Mutating a nanobody against a MarR family regulator

The starting design was a 113-residue nanobody (VHH), modelled against a patch of helices and loops on a DNA-binding MarR family transcriptional regulator from Actinomycetes. Nothing was measured in a lab: both the structures and the effect of each mutation were computed.

Target sequence: MTRTTELGLAAGLVRLANLVNRVFADVAREHGITPQQAQLLCKLIQGPVGMAELGRKLDLEKSSLTGLVDRAERRGLVRRVRDRRDRRACLIELTDDGTRIAFETHQVVCDELEKAAVEVPVADQERMTDVIARIAPDAPEQG

Starting nanobody: QVQLQESGGGLVQPGGSLRLSCAASGTDIKNDLMGWYRQAPGKERELVASIGFDDKTYYAESVEGRFTISRDNVKNTLYLQMNSLKPEDTAMYYCRDRIRPSWGQGTQVTVSS

Predicted starting complex, target first:
Amino acid sequence: MTRTTELGLAAGLVRLANLVNRVFADVAREHGITPQQAQLLCKLIQGPVGMAELGRKLDLEKSSLTGLVDRAERRGLVRRVRDRRDRRACLIELTDDGTRIAFETHQVVCDELEKAAVEVPVADQERMTDVIARIAPDAPEQG
Amino acid sequence: QVQLQESGGGLVQPGGSLRLSCAASGTDIKNDLMGWYRQAPGKERELVASIGFDDKTYYAESVEGRFTISRDNVKNTLYLQMNSLKPEDTAMYYCRDRIRPSWGQGTQVTVSS
Repeated sequence: MTRTTELGLAAGLVRLANLVNRVFADVAREHGITPQQAQLLCKLIQGPVGMAELGRKLDLEKSSLTGLVDRAERRGLVRRVRDRRDRRACLIELTDDGTRIAFETHQVVCDELEKAAVEVPVADQERMTDVIARIAPDAPEQG
Repeated sequence: QVQLQESGGGLVQPGGSLRLSCAASGTDIKNDLMGWYRQAPGKERELVASIGFDDKTYYAESVEGRFTISRDNVKNTLYLQMNSLKPEDTAMYYCRDRIRPSWGQGTQVTVSS
């Protein structure tokens, strides 16, 4: 058997990225929020985040981020709070409704991604997560 | 019905330590977003620390490095270890299951000379 029948690393990574993006889009649609709103909620699930940091996490310019936060705030998903250490800065925080939606969204995304890997033996899943941590060392889920 | 009971507060000198406990019933806290909040007189309630998916934690900047959130899933109990306490940590502390709307009575922490 030649290597021409095997999935290459780059193509594999692109296919995984597309799978993950599709799952997020589907979950956002099911919860009546936009994909960007779903990403915003996911970045806030652990706790309040400042606007500058949030822009970096979402790869958004200030004007786009402000618009996204404004729409989420009008929807009752987030609120602006003053930073206790710098009153000229603001933190973005989930409301109670935003927290419940973020939690539900996270659970559904995780469930769908794990279903996608249901045929993969647990040992292979563990090996895969170890490799992913080396490729993407910003430990997106590991503390 | 979910019930959360905070304990472990008290009076302590600056630099001292306390461990807050939150016994939970009616839910299995290992699957939930759990948090400790505090409210000082005249101030807004703030999230101090949280623990969530895969035991990933968050700490407010004012307590990072001094406070540690943890949970014992067998005892169904959430903890907040508070070290190097300062007068500005004086507040009523609340345990919360962050996906539920209710608040408990809290436990008072007072840090004074």

Numbering runs sequentially along each chain, with no antibody scheme applied. The nanobody's Leu33 (CDR1) and Phe53 (CDR2) rested on target Ile45 and Phe103, with Phe53 also reaching target His106. Elsewhere in CDR2, Ser50 hydrogen-bonded to the backbone of target Gln46, Lys56 leaned on that same residue, and Tyr58 lay along the target loop of Gln46, Gly47 and Pro48. In CDR3, Arg96 formed a salt bridge with target Asp96, Arg98 hydrogen-bonded to the backbone of target Ile45, and Ile99 touched target Phe103. Framework Glu61 paired with target Arg85.

Every mutation was in the nanobody, and each step was made on and compared with the best design so far, called the template.

Step 1. The CDR3 mutation p.Ile99Val left the ranking essentially unchanged. Valine is one carbon smaller than isoleucine but keeps its branched, nonpolar character, and it still sat against target Phe103. The extra carbon apparently contributed little. The starting design remained the template.

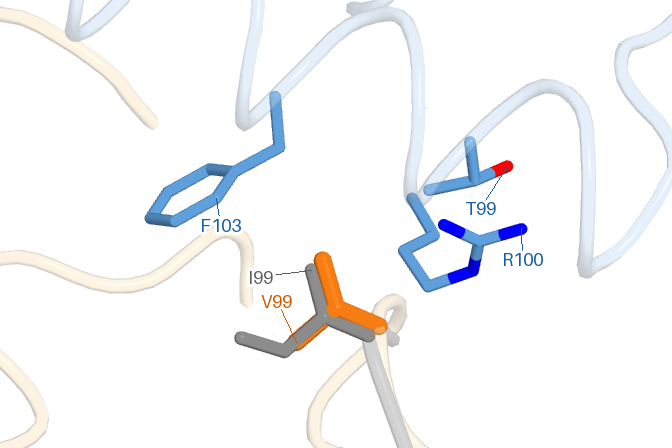
The mutation p.Ile99Val beside target Thr99, Arg100 and Phe103, with the old side chain in gray, the new one in orange and target residues in blue. Each close-up shows one of several predicted models, with close polar atoms joined by dashes; the description keeps to bonds found in a majority of the models.

Step 2. Together, p.Leu33Ala, p.Ser50Gly and p.Phe53Ser were strongly disfavored by the calculation. They removed most of the nonpolar surface covering target Ile45 and Phe103, along with the serine hydroxyl beside target Gln46, and the nanobody could no longer be placed reliably. Lost hydrophobic packing was a plausible cause, although the three effects could not be separated.

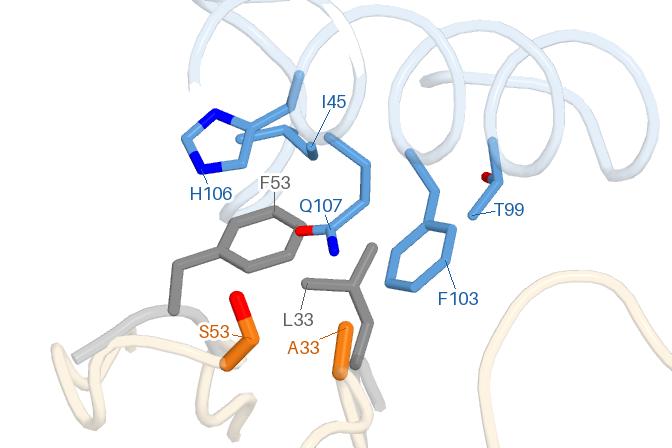
The mutations p.Phe53Ser and p.Leu33Ala, overlaid on the template's pose near target Ile45, Phe103 and His106.

Step 3. With p.Arg96Ser in CDR3, the design ranked far worse. Arginine had supplied a positive partner for the carboxylate of target Asp96, whereas serine is neutral and much shorter. No dependable binding geometry emerged, which suggested that this salt bridge helped anchor the nanobody.

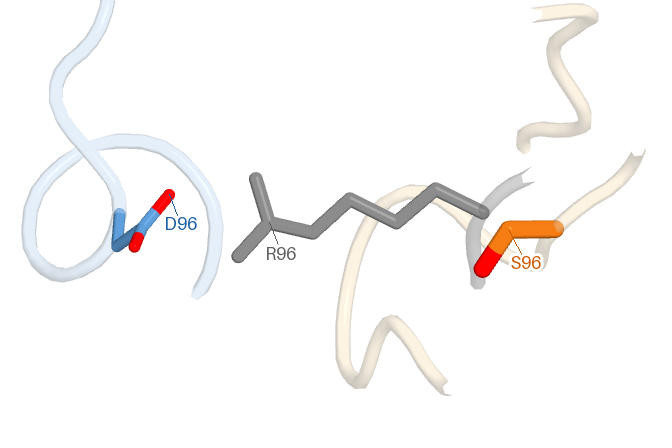
The site of p.Arg96Ser, shown with target Asp96.

Step 4. The predicted effect of p.Tyr58Leu in CDR2 was large and negative. The tyrosine had covered target Gln46, Gly47 and Pro48, and a flat ring suits the exposed backbone of glycine and the ring of proline. Branched leucine probably could not supply that broad face, though the variant's placement was too uncertain to check.

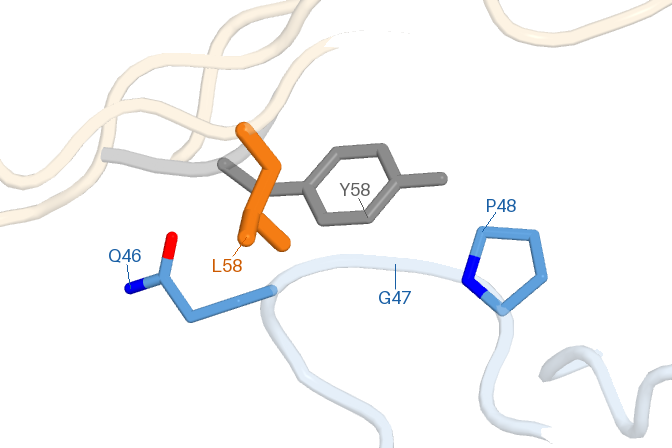
A view of p.Tyr58Leu along target Gln46, Gly47 and Pro48.

Step 5. Another CDR2 mutation, p.Gly52Thr, ranked much worse than the template. Glycine had only grazed target Gln46, yet replacing it left no trustworthy model of the complex. Threonine may have crowded this spot or strained the CDR2 backbone; the contacts alone did not explain the drop.

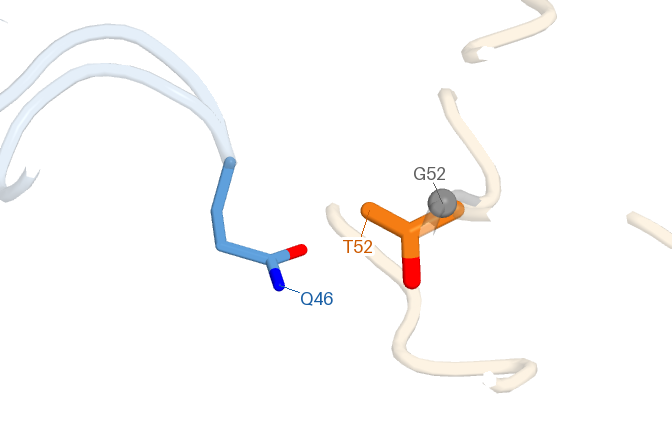
The mutation p.Gly52Thr next to target Gln46.

Step 6. The calculation heavily disfavored p.Leu33Tyr in CDR1. Leucine had fitted against target Ile45 and Phe103, while the tyrosine variant had no well-defined position on the target. A longer, rigid side chain with a polar tip was presumably a poor match for that nonpolar space.

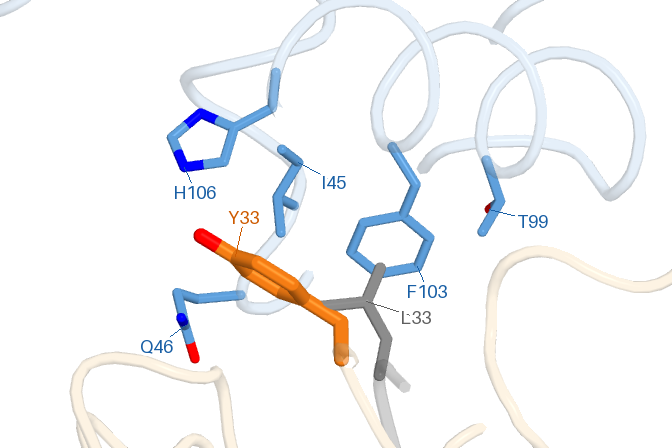
A close-up of p.Leu33Tyr among target Ile45, Gln46, Thr99, Phe103 and His106.

Step 7. Combining p.Lys56Arg, p.Tyr58Phe and p.Ile99Tyr had a strongly negative predicted effect. The two CDR2 residues had contacted the target's Gln46 loop, and their replacements kept the charge and the ring, respectively. Position 99, facing target Phe103, gained considerable bulk. That bulk was one suspect and the lost hydroxyl at position 58 another, but with three mutations and no reliable complex, the cause stayed open.

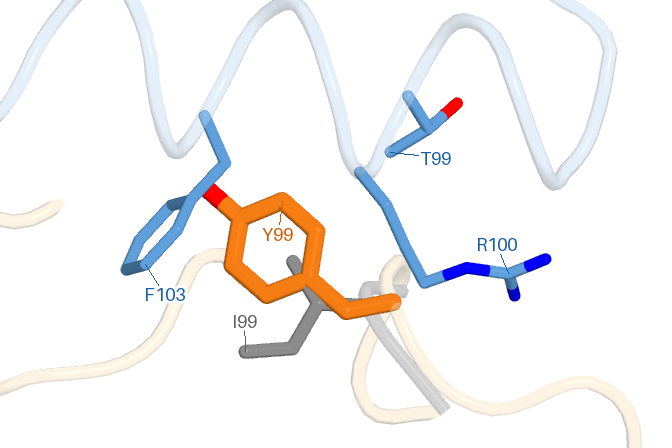
The mutation p.Ile99Tyr, superimposed on the template's pose beside target Thr99, Arg100 and Phe103.

Step 8. On its own, p.Arg98Met in CDR3 ranked far worse. Arginine had hydrogen-bonded to the backbone of target Ile45. Methionine keeps much of the length, but its side chain has no charge and cannot donate such a bond. The binding orientation became uncertain, implying that arginine's polar end mattered.

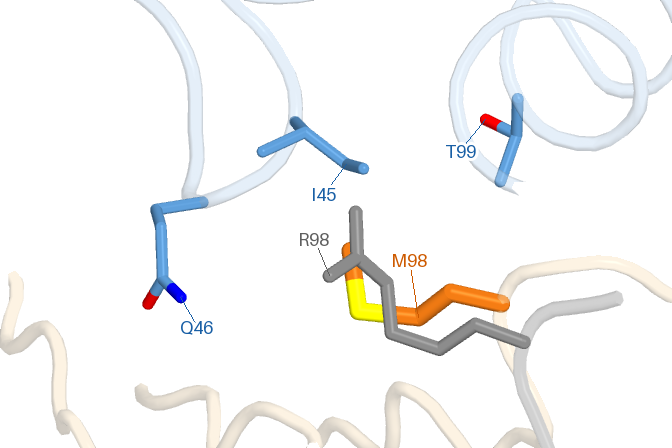
The site of p.Arg98Met with target Ile45, Gln46 and Thr99.

Step 9. The set of p.Gly52Asp, p.Asp54Gly and p.Ile99Phe was sharply disfavored. Binder Asp54 had made no lasting target contact, but the other two mutations put a charged side chain close to target Gln46 and a large ring where isoleucine had met target Phe103. No credible complex resulted. Given step 5, losing Gly52 might have been enough, though it was not isolated here.

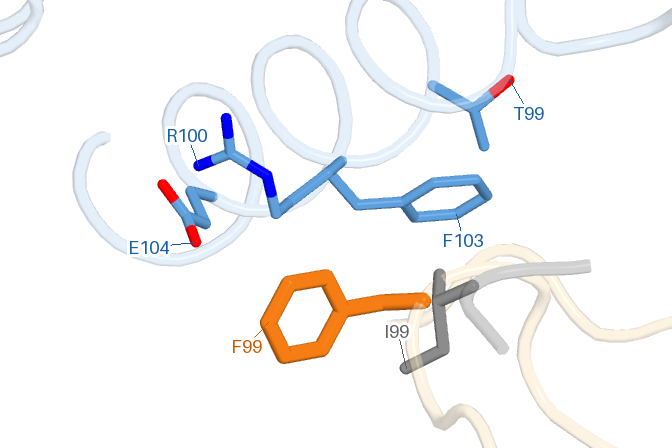
A view of p.Ile99Phe near target Thr99, Arg100, Phe103 and Glu104.

Step 10. The CDR2 mutation p.Tyr58Trp ranked better and became the template. Tryptophan retained the contacts with target Gln46, Gly47 and Pro48, reached target Gln142, and added a hydrogen bond to the Pro48 backbone. Set against the leucine in step 4, this suggested that the loop suited a broad aromatic surface, with the indole's hydrogen-bond donor a possible bonus.

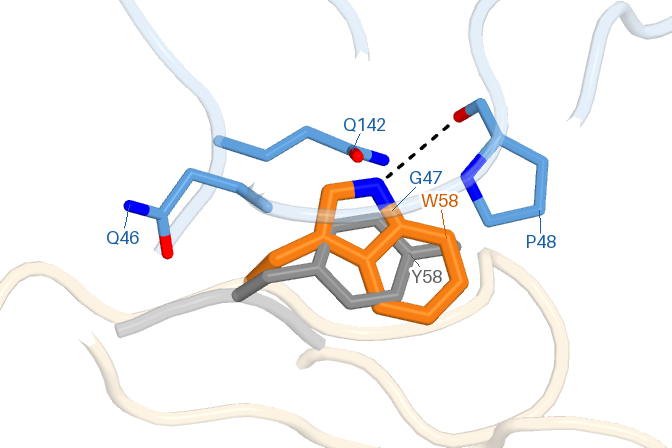
The mutation p.Tyr58Trp with target Gln46, Gly47, Pro48 and Gln142.

Step 11. For p.Phe53Tyr in CDR2, the predicted effect was strongly negative. The ring still lay against target Phe103 and His106 but lost its contact with target Ile45. Tyrosine differs only by a hydroxyl, which is costly to bury without a partner and may have pushed the ring off that part of the hydrophobic patch. The template kept Phe53.

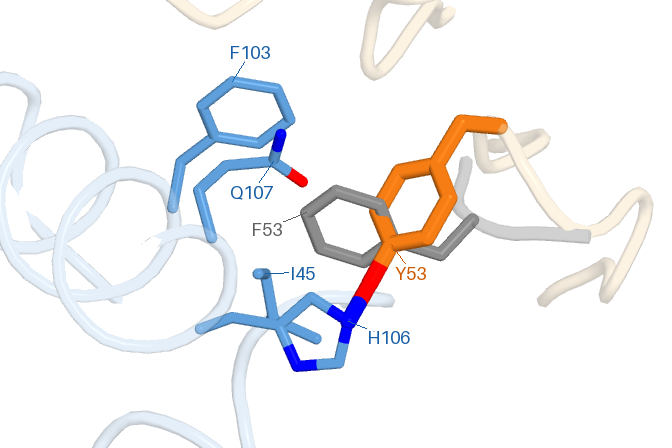
A close-up of p.Phe53Tyr with target Ile45, Phe103, His106 and Gln107.

Step 12. A variant carrying p.Phe53Ile, p.Arg98Thr and p.Ile99Glu ranked much worse. It gave up the ring on target Ile45, Phe103 and His106, removed the arginine that bonded to the Ile45 backbone, and put a negative charge where a nonpolar residue had met Phe103. Any of these could have hurt, and the modelled complex was too doubtful to interpret.

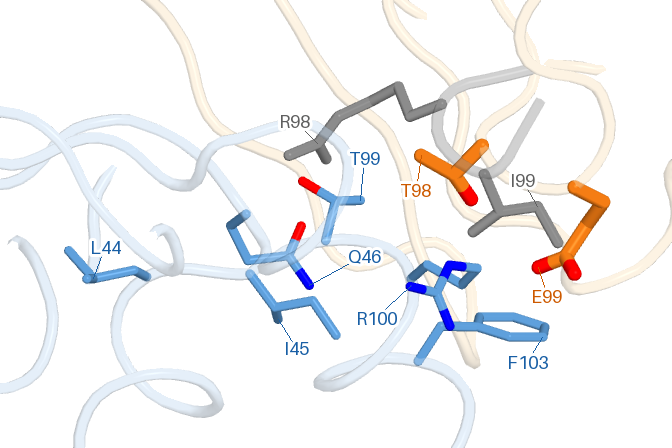
The mutations p.Arg98Thr and p.Ile99Glu, laid over the template's pose near target Ile45, Gln46, Arg100 and Phe103.

Step 13. The CDR3 combination of p.Arg96Lys, p.Ile99Val and p.Pro101Gly was favored by the calculation, and all three entered the template. Lysine preserved the salt bridge with target Asp96, valine stayed on target Phe103, and position 101 had no persistent target contact before or after. Elsewhere, binder Glu61 regained the salt bridge with target Arg85 seen in the starting design, while binder Trp58 lost its hydrogen bond to target Pro48. Valine alone had been neutral in step 1, so the lysine or a more flexible loop may have let the nanobody settle differently, but no single mutation could be credited.

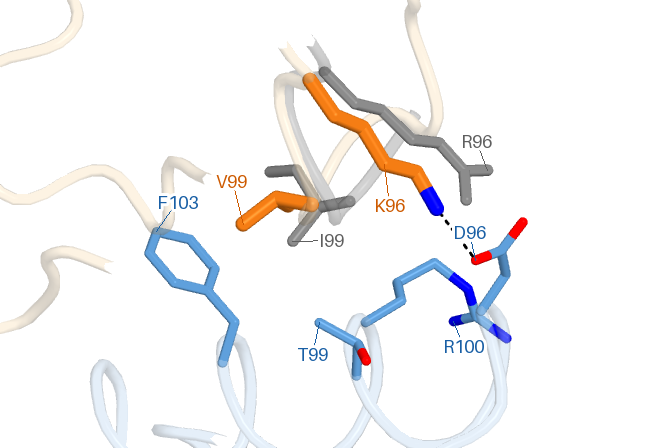
The mutations p.Ile99Val and p.Arg96Lys with target Asp96, Thr99, Arg100 and Phe103.

Step 14. In CDR2, p.Ser50Val ranked far below the template. Serine's hydrogen bond to the backbone of target Gln46 disappeared, and valine only brushed that residue. Binder Trp58 also came off Gln46, although it recovered its hydrogen bond to target Pro48, and binder Leu47 now met Pro48 too. Those gains apparently could not replace the hold on Gln46.

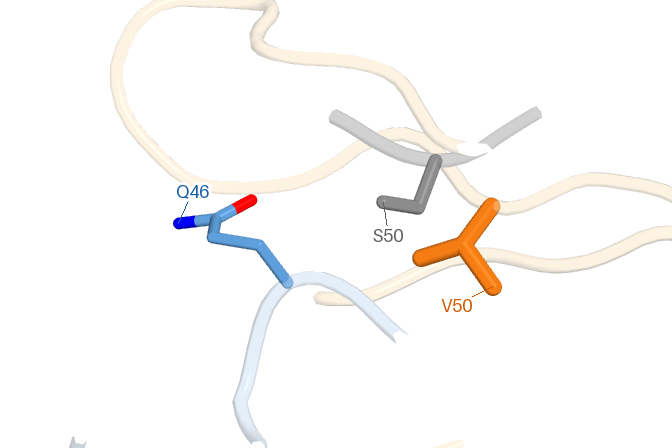
The site of p.Ser50Val beside target Gln46.

Step 15. The joint predicted effect of p.Asn31Ile, p.Ser50Asn and p.Arg98Asn was very negative. Asn31 in CDR1 had made only glancing contact with target Phe103, but Ser50 and Arg98 had both hydrogen-bonded to the target backbone. Asparagine can form such bonds too, yet it is larger than serine and much shorter than arginine, so its reach may have suited neither site. The variant gave no convincing arrangement in which to test that idea.

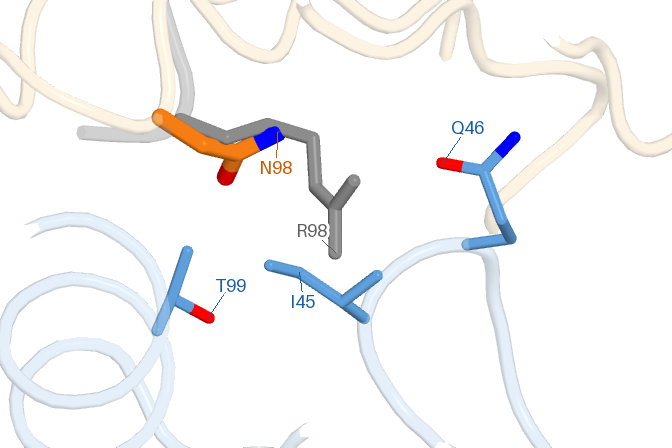
The mutation p.Arg98Asn, placed on the template's pose near target Ile45, Gln46 and Thr99.

Step 16. The calculation strongly disfavored p.Ser50Thr, p.Thr57Ala and p.Arg98Thr as a group. Threonine at position 50 kept a hydroxyl but added a methyl group near target Gln46, which binder Thr57 had scarcely contacted. At position 98, it was probably too short to reach the backbone of target Ile45. The complex was again poorly defined, as with every variant lacking Arg98, though the other mutations may have contributed.

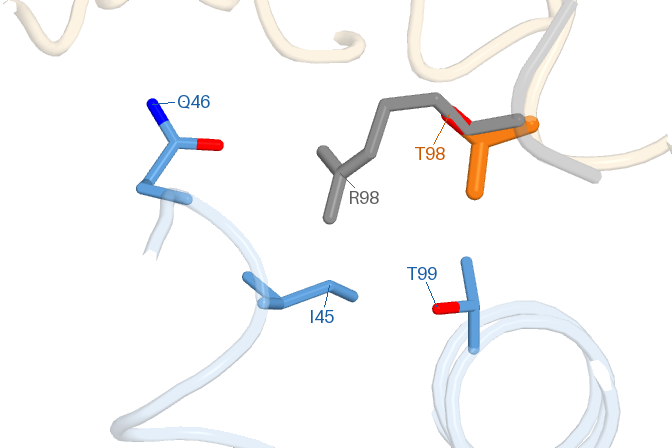
The mutation p.Arg98Thr, overlaid on the template's pose with target Ile45, Gln46 and Thr99.

The best design overall came from step 13 and carried p.Tyr58Trp, p.Arg96Lys, p.Ile99Val and p.Pro101Gly. It ranked far better than the starting design, and its interface was predicted with moderate confidence.

Final nanobody: QVQLQESGGGLVQPGGSLRLSCAASGTDIKNDLMGWYRQAPGKERELVASIGFDDKTWYAESVEGRFTISRDNVKNTLYLQMNSLKPEDTAMYYCKDRVRGSWGQGTQVTVSS

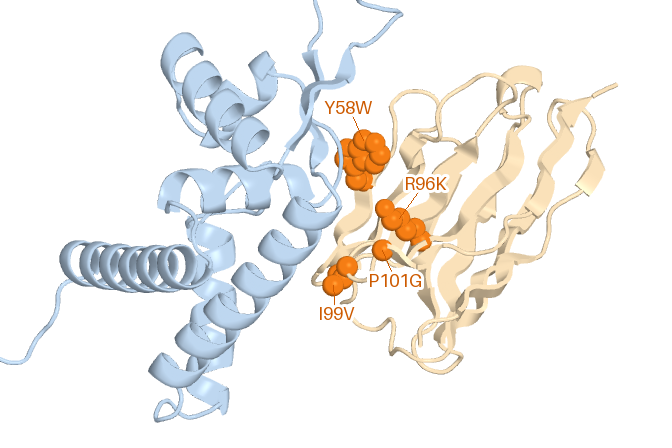
The whole final complex, with the target in pale blue, the nanobody in pale orange and the side chains that differ from the start as orange spheres.

Against this target, the predictions favored closely fitted nonpolar side chains on the patch around target Ile45 and Phe103: leucine at binder position 33, phenylalanine at 53, and valine or isoleucine at 99. Along the target loop from Gln46 to Pro48, they favored a broad aromatic at binder position 58, with tryptophan ahead of tyrosine. The polar anchors were binder Ser50 and Arg98, both bonded to target backbone, and a lysine or arginine at binder position 96 facing target Asp96. Binder Glu61 added a salt bridge to target Arg85, although it was never mutated, and binder Gly101 was favored only as part of a combination.

The calculation argued against tyrosine at binder position 33 or 53, adding a side chain at Gly52, trading the ring at 58 for leucine, and removing the hydroxyl at 50 or the positive group at 96 or 98. Aromatic or acidic residues at 99 appeared only in disfavored combinations, so the case against them was weaker. Overall, the predictions favored keeping the hydrophobic patch covered and the polar anchors intact while widening the aromatic surface on the target loop.